The binder covered a patch of arsenate reductase from Bacteroidota where short helices and a connecting loop present aromatic side chains among polar and charged ones. All structures and binding outcomes described here were predicted computationally, not measured.

Target sequence: MMGEIATSNRALILFYNPNSIIGKQVLAYAKAEGYAVRDVDILKTPFTGTQLEELADKLHLKIDGLVNKEHPDFKTHFEYSTFSDDDWIKIMRKNPHLIKEPIVLLGDKTIHVNTPSDILKL

Starting 89-residue minibinder: SLEGMSPEEKEEHNQAMNQGAIEIRLDRLESLINKLAAAERAHGPGSEEARELRAQIRETLRQIRYLMSQGPVKEDLKRRFLRLVRRLQ

Predicted complex (target, then binder):
Amino acid sequence: MMGEIATSNRALILFYNPNSIIGKQVLAYAKAEGYAVRDVDILKTPFTGTQLEELADKLHLKIDGLVNKEHPDFKTHFEYSTFSDDDWIKIMRKNPHLIKEPIVLLGDKTIHVNTPSDILKL
Amino acid sequence: SLEGMSPEEKEEHNQAMNQGAIEIRLDRLESLINKLAAAERAHGPGSEEARELRAQIRETLRQIRYLMSQGPVKEDLKRRFLRLVRRLQ
Repeated sequence: MMGEIATSNRALILFYNPNSIIGKQVLAYAKAEGYAVRDVDILKTPFTGTQLEELADKLHLKIDGLVNKEHPDFKTHFEYSTFSDDDWIKIMRKNPHLIKEPIVLLGDKTIHVNTPSDILKL
Repeated sequence: SLEGMSPEEKEEHNQAMNQGAIEIRLDRLESLINKLAAAERAHGPGSEEARELRAQIRETLRQIRYLMSQGPVKEDLKRRFLRLVRRLQ
């Protein structure tokens, strides 16, 4: 039980960009379903490299799978490059707005959320 | 989102992103130069590993030069780039 991201079976952890509507919708939906929610602003509380590695593992992704590659800033500045895992971590730590969000954790389950009702998959 | 930014704010954002992209590639360039030196010591300058690292260095240099041509670049990044290029000569 050695993860850097503290999880709980009774509290839903929400990592999101507060400028996105989807995160606010997920928060409201989770509260309506009766979860205690710990919401984390990913722009103000940066992930560590170890936390990014843990998230990728929990999501069954390579580290670059955490990156929103459809974002205009990504396409303009980072597309068409070969990067190591360490480089991807540096990119996400310097540019948290490029991290694909929201990410929700409950107990040992972790998902990317595309719609608020995705939390029912937990 | 970028849509809420004035033209001046968008330009400042793009300049910051461009310089961050250069810096990440400078980190990669430095790593590749160090790996090349190690490969040449271990296997000789004509080895397949050394040739592959030189190809990656050339591509990384092209990407840095392209990004530097797209907008203003802080002097410390330019000086770092020049220092790394000198290590290749």

The binder's first helix made most of the contacts, between target Asp73 and His97. Each mutant was built on the baseline, the best binder up to that point. Mutated residues always belonged to the binder, and their contact partners to the target.

The first mutant combined Asn14Leu, Asn18Thr and Ala21Met in the first helix. Both asparagines had grazed target His77, while Ala21 rested against His77 and Phe78. The set was predicted to impair binding severely. No reliable complex emerged, and no single mutation could be blamed.

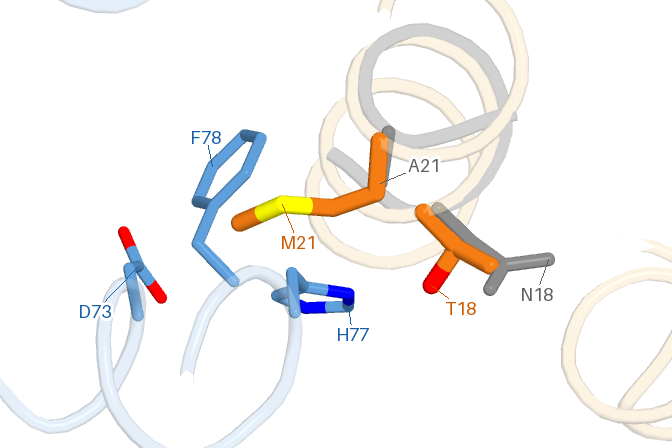
Ala21Met and Asn18Thr are overlaid on the baseline pose near Asp73, His77 and Phe78, with old side chains gray, new ones orange and target residues blue. Only one of the repeated predictions is pictured each time, with dashes for its possible hydrogen bonds; the discussion ignores those that don't recur across predictions.

Arg25Met replaced a first-helix arginine that hydrogen-bonded to target Ser81 and the His77 backbone and leaned on Phe83. It was predicted to impair binding. Methionine kept the Phe83 contact, but the lost hydrogen bonds probably outweighed a new salt bridge from binder Arg28 to target Asp87. Binder Ile24 also shifted from Phe83 to Lys94.

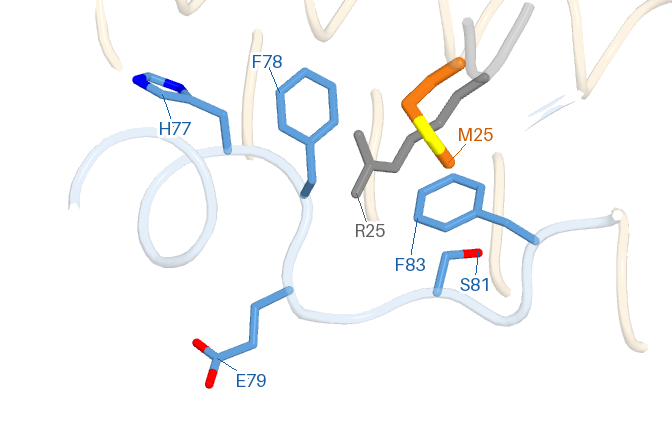
Arg25Met is shown with target His77, Phe78, Glu79, Ser81 and Phe83.

His13Tyr, Ile24Met and Arg25Met were tried together. Besides the arginine's contacts, this involved a hydrogen bond from His13 to target Asp73 and the packing of Ile24 against Phe83 and Ile91. Predicted binding was greatly impaired, with no dependable pose. Since Arg25Met alone had cost less, one or both of its companions probably added harm.

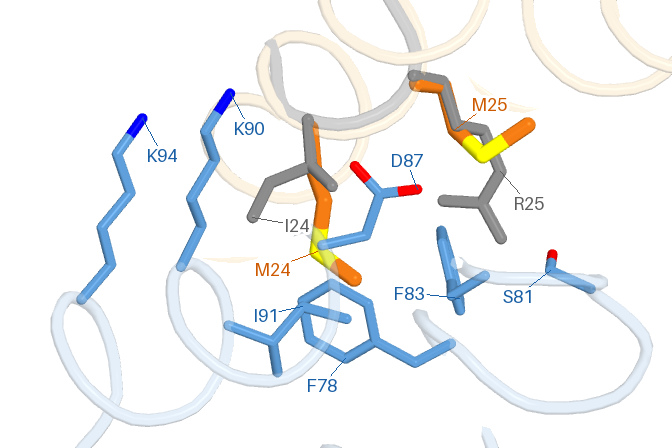
Ile24Met and Arg25Met are overlaid on the baseline pose near target Phe78, Phe83 and Ile91.

Met17Leu altered a first-helix residue nestled among target Asp73, His77, Asn95 and His97. This mutation alone was predicted to impair binding sharply, and the binder could no longer be placed with confidence. Shorter, branched leucine may not fit a niche that flexible methionine can reach into.

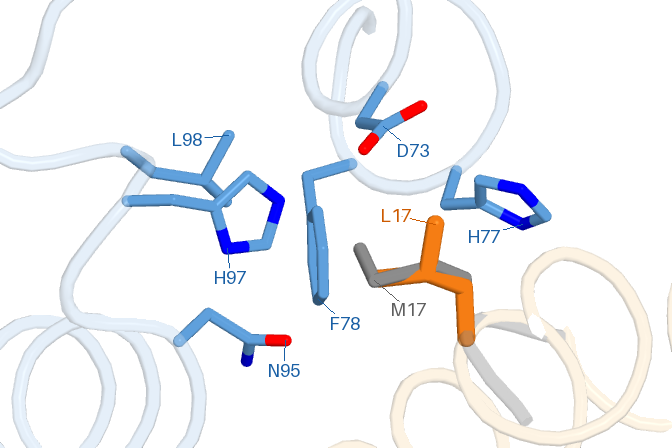
Met17Leu is shown with target Asp73, His77, Asn95 and His97.

Leu2Glu, Ala21Leu and Gln63Asp changed a loop residue that brushed target Asp73, the alanine against His77 and Phe78, and a second-helix hydrogen bond partner of Ser81. A large impairment of binding was predicted. No credible pose remained, so crowding at position 21 was only one possible cause.

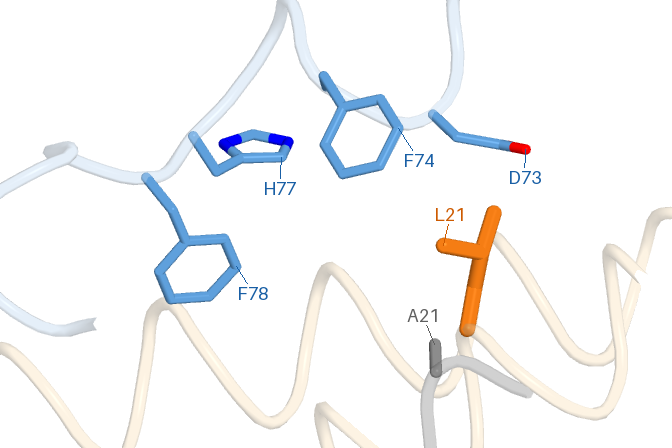
Ala21Leu is shown with target Asp73, Phe74, His77 and Phe78.

His13Lys, Ala21Gln and Gln63Thr replaced the hydrogen bond partners of target Asp73 and Ser81, along with the alanine facing His77 and Phe78. They were predicted to impair binding heavily and gave no settled complex. Lost polar contacts or added bulk could have been responsible.

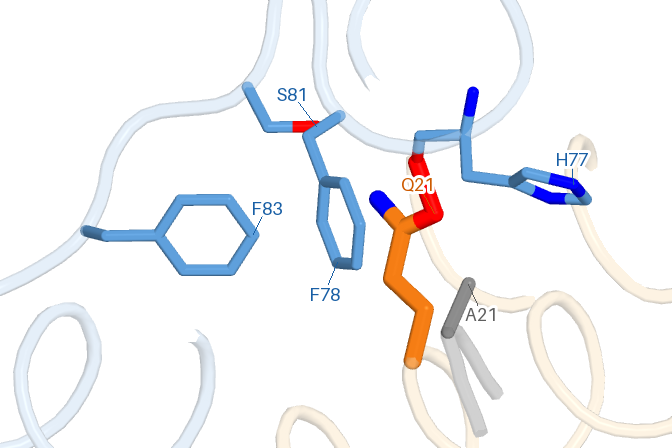
Ala21Gln is shown with target His77, Phe78, Ser81 and Phe83.

Arg25Thr, Asp27Phe and Arg28Leu removed three charges from the first helix. Arg25 had bonded to target His77 and Ser81, Asp27 had formed a salt bridge with Lys90, and Arg28 had bonded to the Thr82 backbone. Modelled binding was severely impaired. The pose became uncertain, plausibly because the replacements could not sustain this polar network.

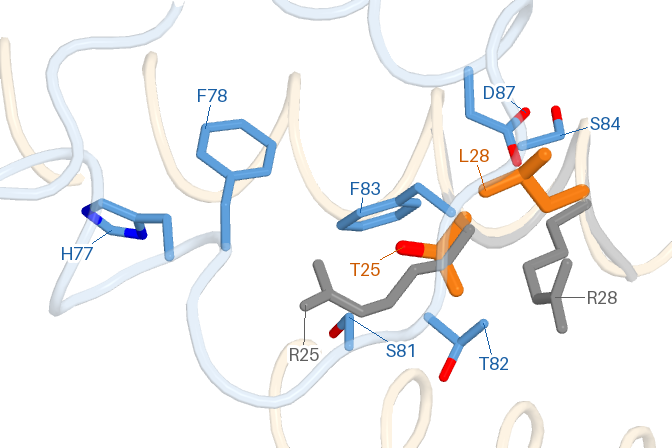
Arg25Thr and Arg28Leu are overlaid on the baseline pose near target Ser81, Thr82, Phe83 and Asp87.

Arg28His changed only the arginine bonded to the backbone of target Thr82. The mutation was predicted to impair binding. Histidine preserved that hydrogen bond, so the contacts did not explain the decline, although arginine's reach or charge may have mattered.

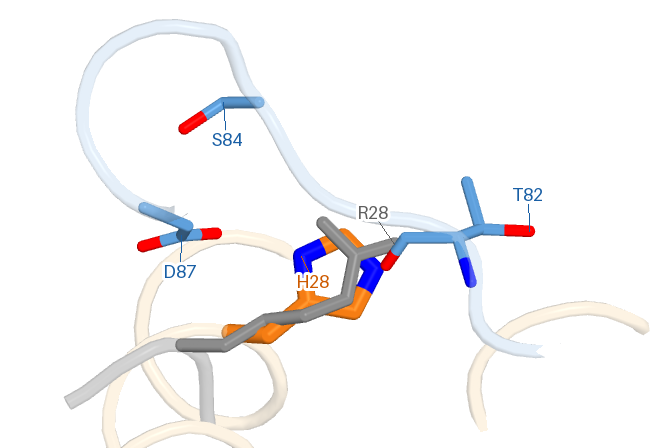
Arg28His is shown with target Thr82, Ser84 and Asp87.

Met17Leu returned with Asn18Ser and Gln63Leu, affecting the niche by target Asn95 and His97, a light touch on His77 and the hydrogen bond to Ser81. Binding was expected to be greatly impaired, and no trustworthy pose was found. Met17Leu had been enough to do this alone.

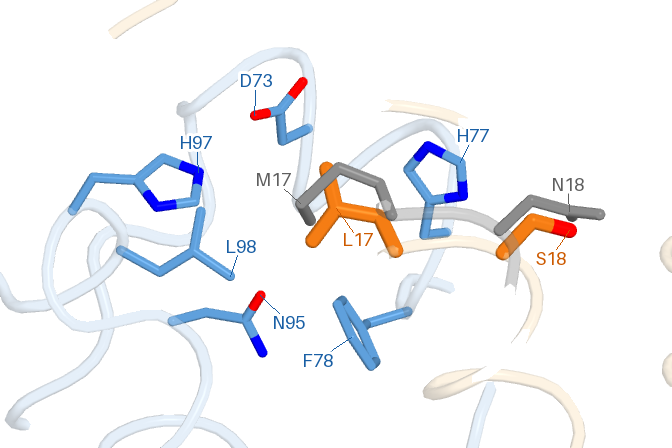
Met17Leu and Asn18Ser are shown with target Asp73, His77, Asn95 and His97.

Another mutant carried Asn18Leu, Glu23Asp and Arg25Glu. Asn18 had skimmed target His77, Glu23 had paired with Lys94, and Arg25 had bonded to His77 and Ser81. The combination was predicted to impair binding markedly, leaving the complex unresolved. Aspartate may have fallen short of the lysine, and glutamate cannot donate a hydrogen bond to a backbone carbonyl.

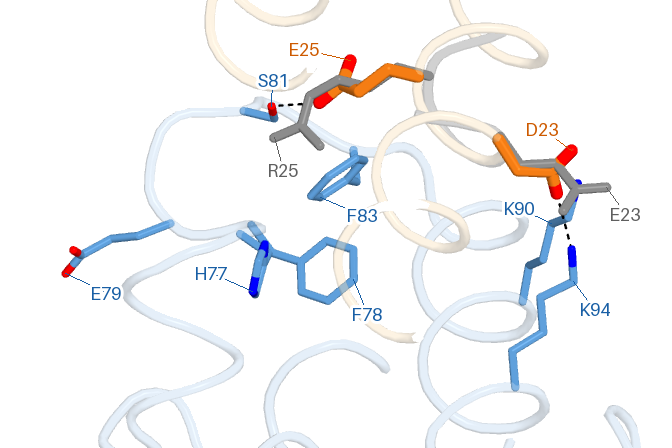
Arg25Glu and Glu23Asp are shown with target His77, Ser81, Lys90 and Lys94.

Ala21Tyr put an aromatic ring where a methyl group had met target His77 and Phe78. A severe impairment was predicted, with no reliable placement of the binder. Every larger residue tried here had appeared in a similarly poor mutant, suggesting that the helix lay too close to the target to admit bulk.

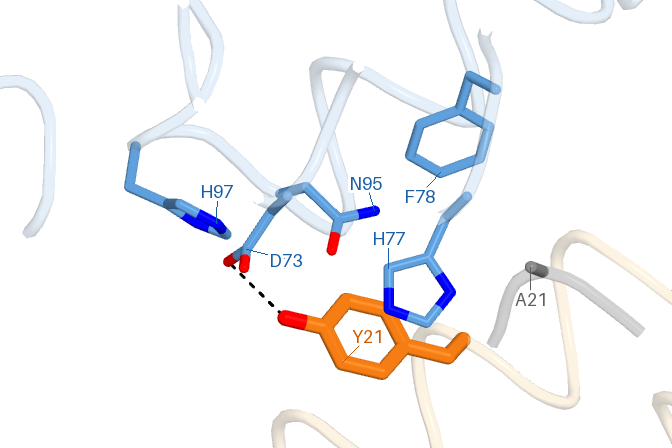
Ala21Tyr is shown with target Asp73, His77, Phe78, Asn95 and His97.

Lys10Arg, Asn14Leu and Glu48Pro involved two residues without lasting target contacts and Asn14, which grazed His77. Together they were predicted to impair binding strongly. No convincing pose survived; proline may have disrupted the second helix, or position 14 may have needed a polar side chain.

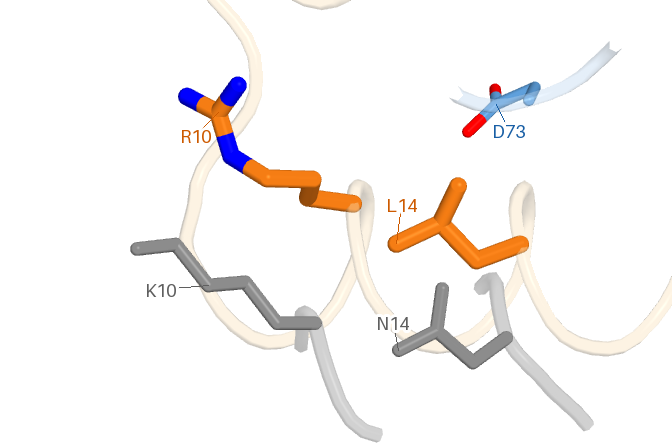
Asn14Leu and Lys10Arg are shown with target Asp73.

Leu67Asn changed a second-helix residue that had no persistent contact with the target. It was predicted to improve binding and entered the baseline. Asn67 made no steady contact either, but binder Arg28 gained a salt bridge to Asp87, and binder Ile24 moved from Phe83 to Lys94. The same shifts had accompanied the unfavorable Arg25Met, so they did not by themselves explain the gain.

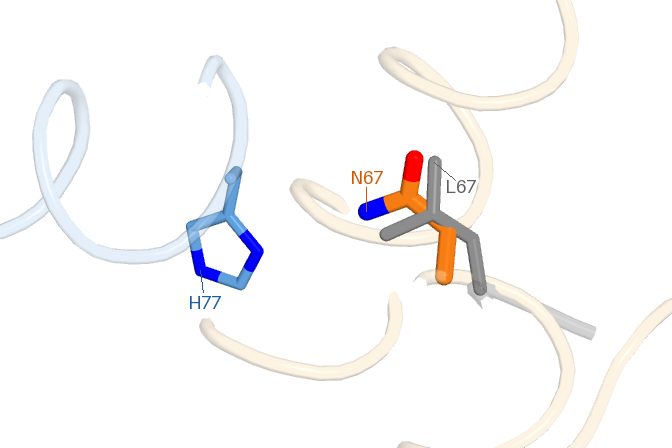
Leu67Asn is shown with target His77.

Arg25Met, Gln56Leu and Glu59Ile were added to this baseline. Arg25 still bonded to target Ser81 and the His77 backbone, whereas the two second-helix residues lacked stable partners. Predicted binding improved, and all three mutations were carried forward. Met25 lay against Ser81 and Phe83, and Leu56 and Ile59 both met Thr82. Elsewhere in the binder, Asn67 bonded to the His77 backbone, Arg28 packed against Asp87, and Ile24 traded Phe78 for Phe83. Because Arg25Met alone had been harmful, the new packing, or Asn67 taking over the backbone bond, may have compensated for the arginine.

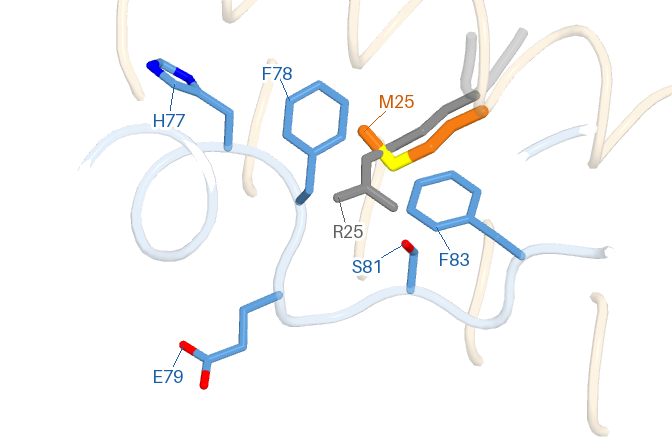
Arg25Met is shown beside target His77, Phe78, Glu79, Ser81 and Phe83.

Asn18Thr, Arg41Ala and Gln63Ala followed. Asn18 had only brushed target His77, Arg41 had no regular partner, and Gln63 now lay against Tyr80 and Ser81 and bonded to their backbone. The mutant was predicted to improve binding and became the baseline. Thr18 remained marginal, and Ala63 touched only Ser81. Binder Ile24 and Met25 both gained contact with Phe78, and Arg28 added a hydrogen bond to Thr82, while Ala21 lost His77. A smaller residue at position 63 may have let the helices settle more snugly, although its effect was not isolated.

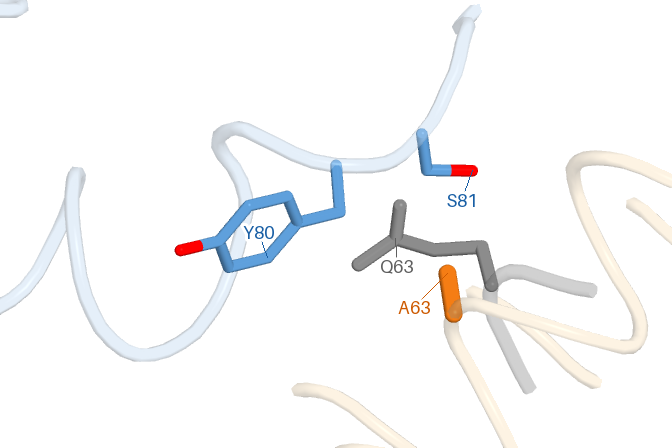
Gln63Ala is shown with target Tyr80 and Ser81.

Thr18Phe enlarged a residue at the fringe of target His77. It was predicted to impair binding drastically and yielded no well-defined complex. Despite its faint contact, this position apparently lacked room for a large ring.

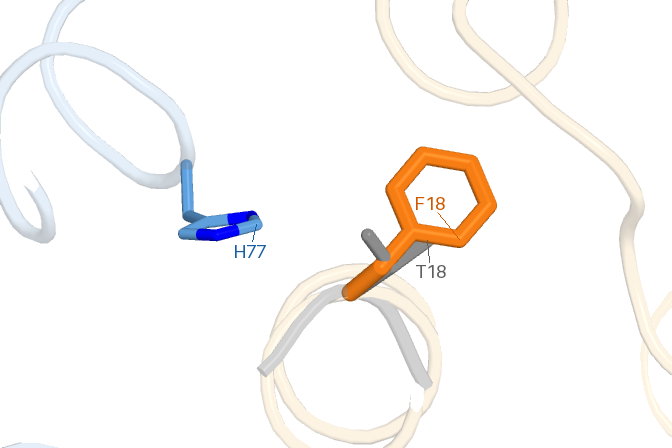
Thr18Phe is shown with target His77.

Asn14Leu was combined with Pro45Ala in a loop and Arg79Ala in the third helix. Asn14 now hydrogen-bonded to target His77, while the other two made no sustained contact. Computed binding was greatly impaired, with no secure pose. Loss of the hydrogen bond was a plausible cause: every mutant containing Asn14Leu had fared badly, though it was never tried alone.

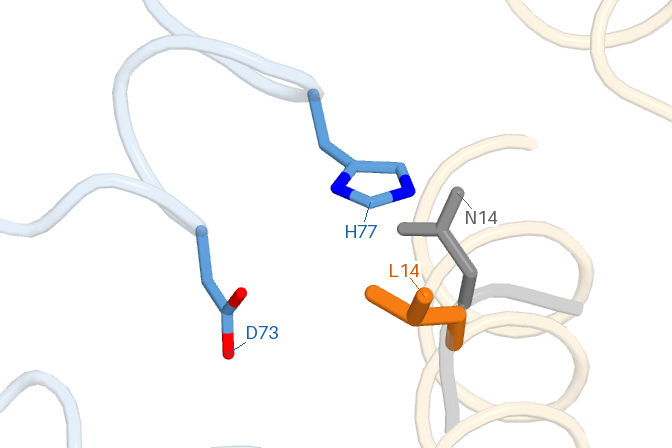
Asn14Leu is shown with target Asp73 and His77.

The best design carried Asn18Thr, Arg25Met, Arg41Ala, Gln56Leu, Glu59Ile, Gln63Ala and Leu67Asn. It was predicted to bind far better than the starting binder, through a confidently modelled interface.

Final sequence: SLEGMSPEEKEEHNQAMTQGAIEIMLDRLESLINKLAAAEAAHGPGSEEARELRALIRITLRAIRYNMSQGPVKEDLKRRFLRLVRRLQ

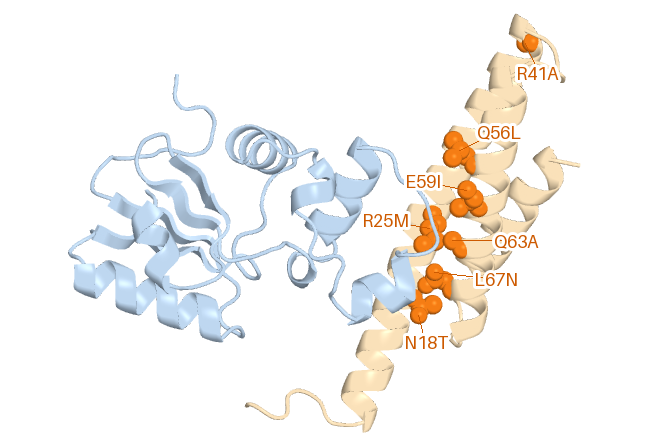
The final complex is shown with the target pale blue, the binder pale orange and the mutated side chains as orange spheres.

Overall, the predictions favored a first helix with flexible Met17 in the niche by target Asn95 and His97, small Ala21 against Phe78, and hydrophobic Ile24 and Met25 covering Phe78, Phe83 and Ile91. Polar binder residues surrounded this core: His13 paired with Asp73, Asn14 with His77, Asp27 with Lys90, and Arg28 with Thr82 and Asp87. On the second helix, the favored design placed Leu56, Ile59, Ala63 and Tyr66 along the target loop from Tyr80 to Thr82, with Asn67 bonding to His77. Methionine at position 25 was favored only alongside second-helix changes; without them, arginine did better. The predictions argued against bulk at position 21, phenylalanine at 18, leucine at 17, histidine at 28 and, less certainly, leucine at 14 or the removal of several polar contacts at once.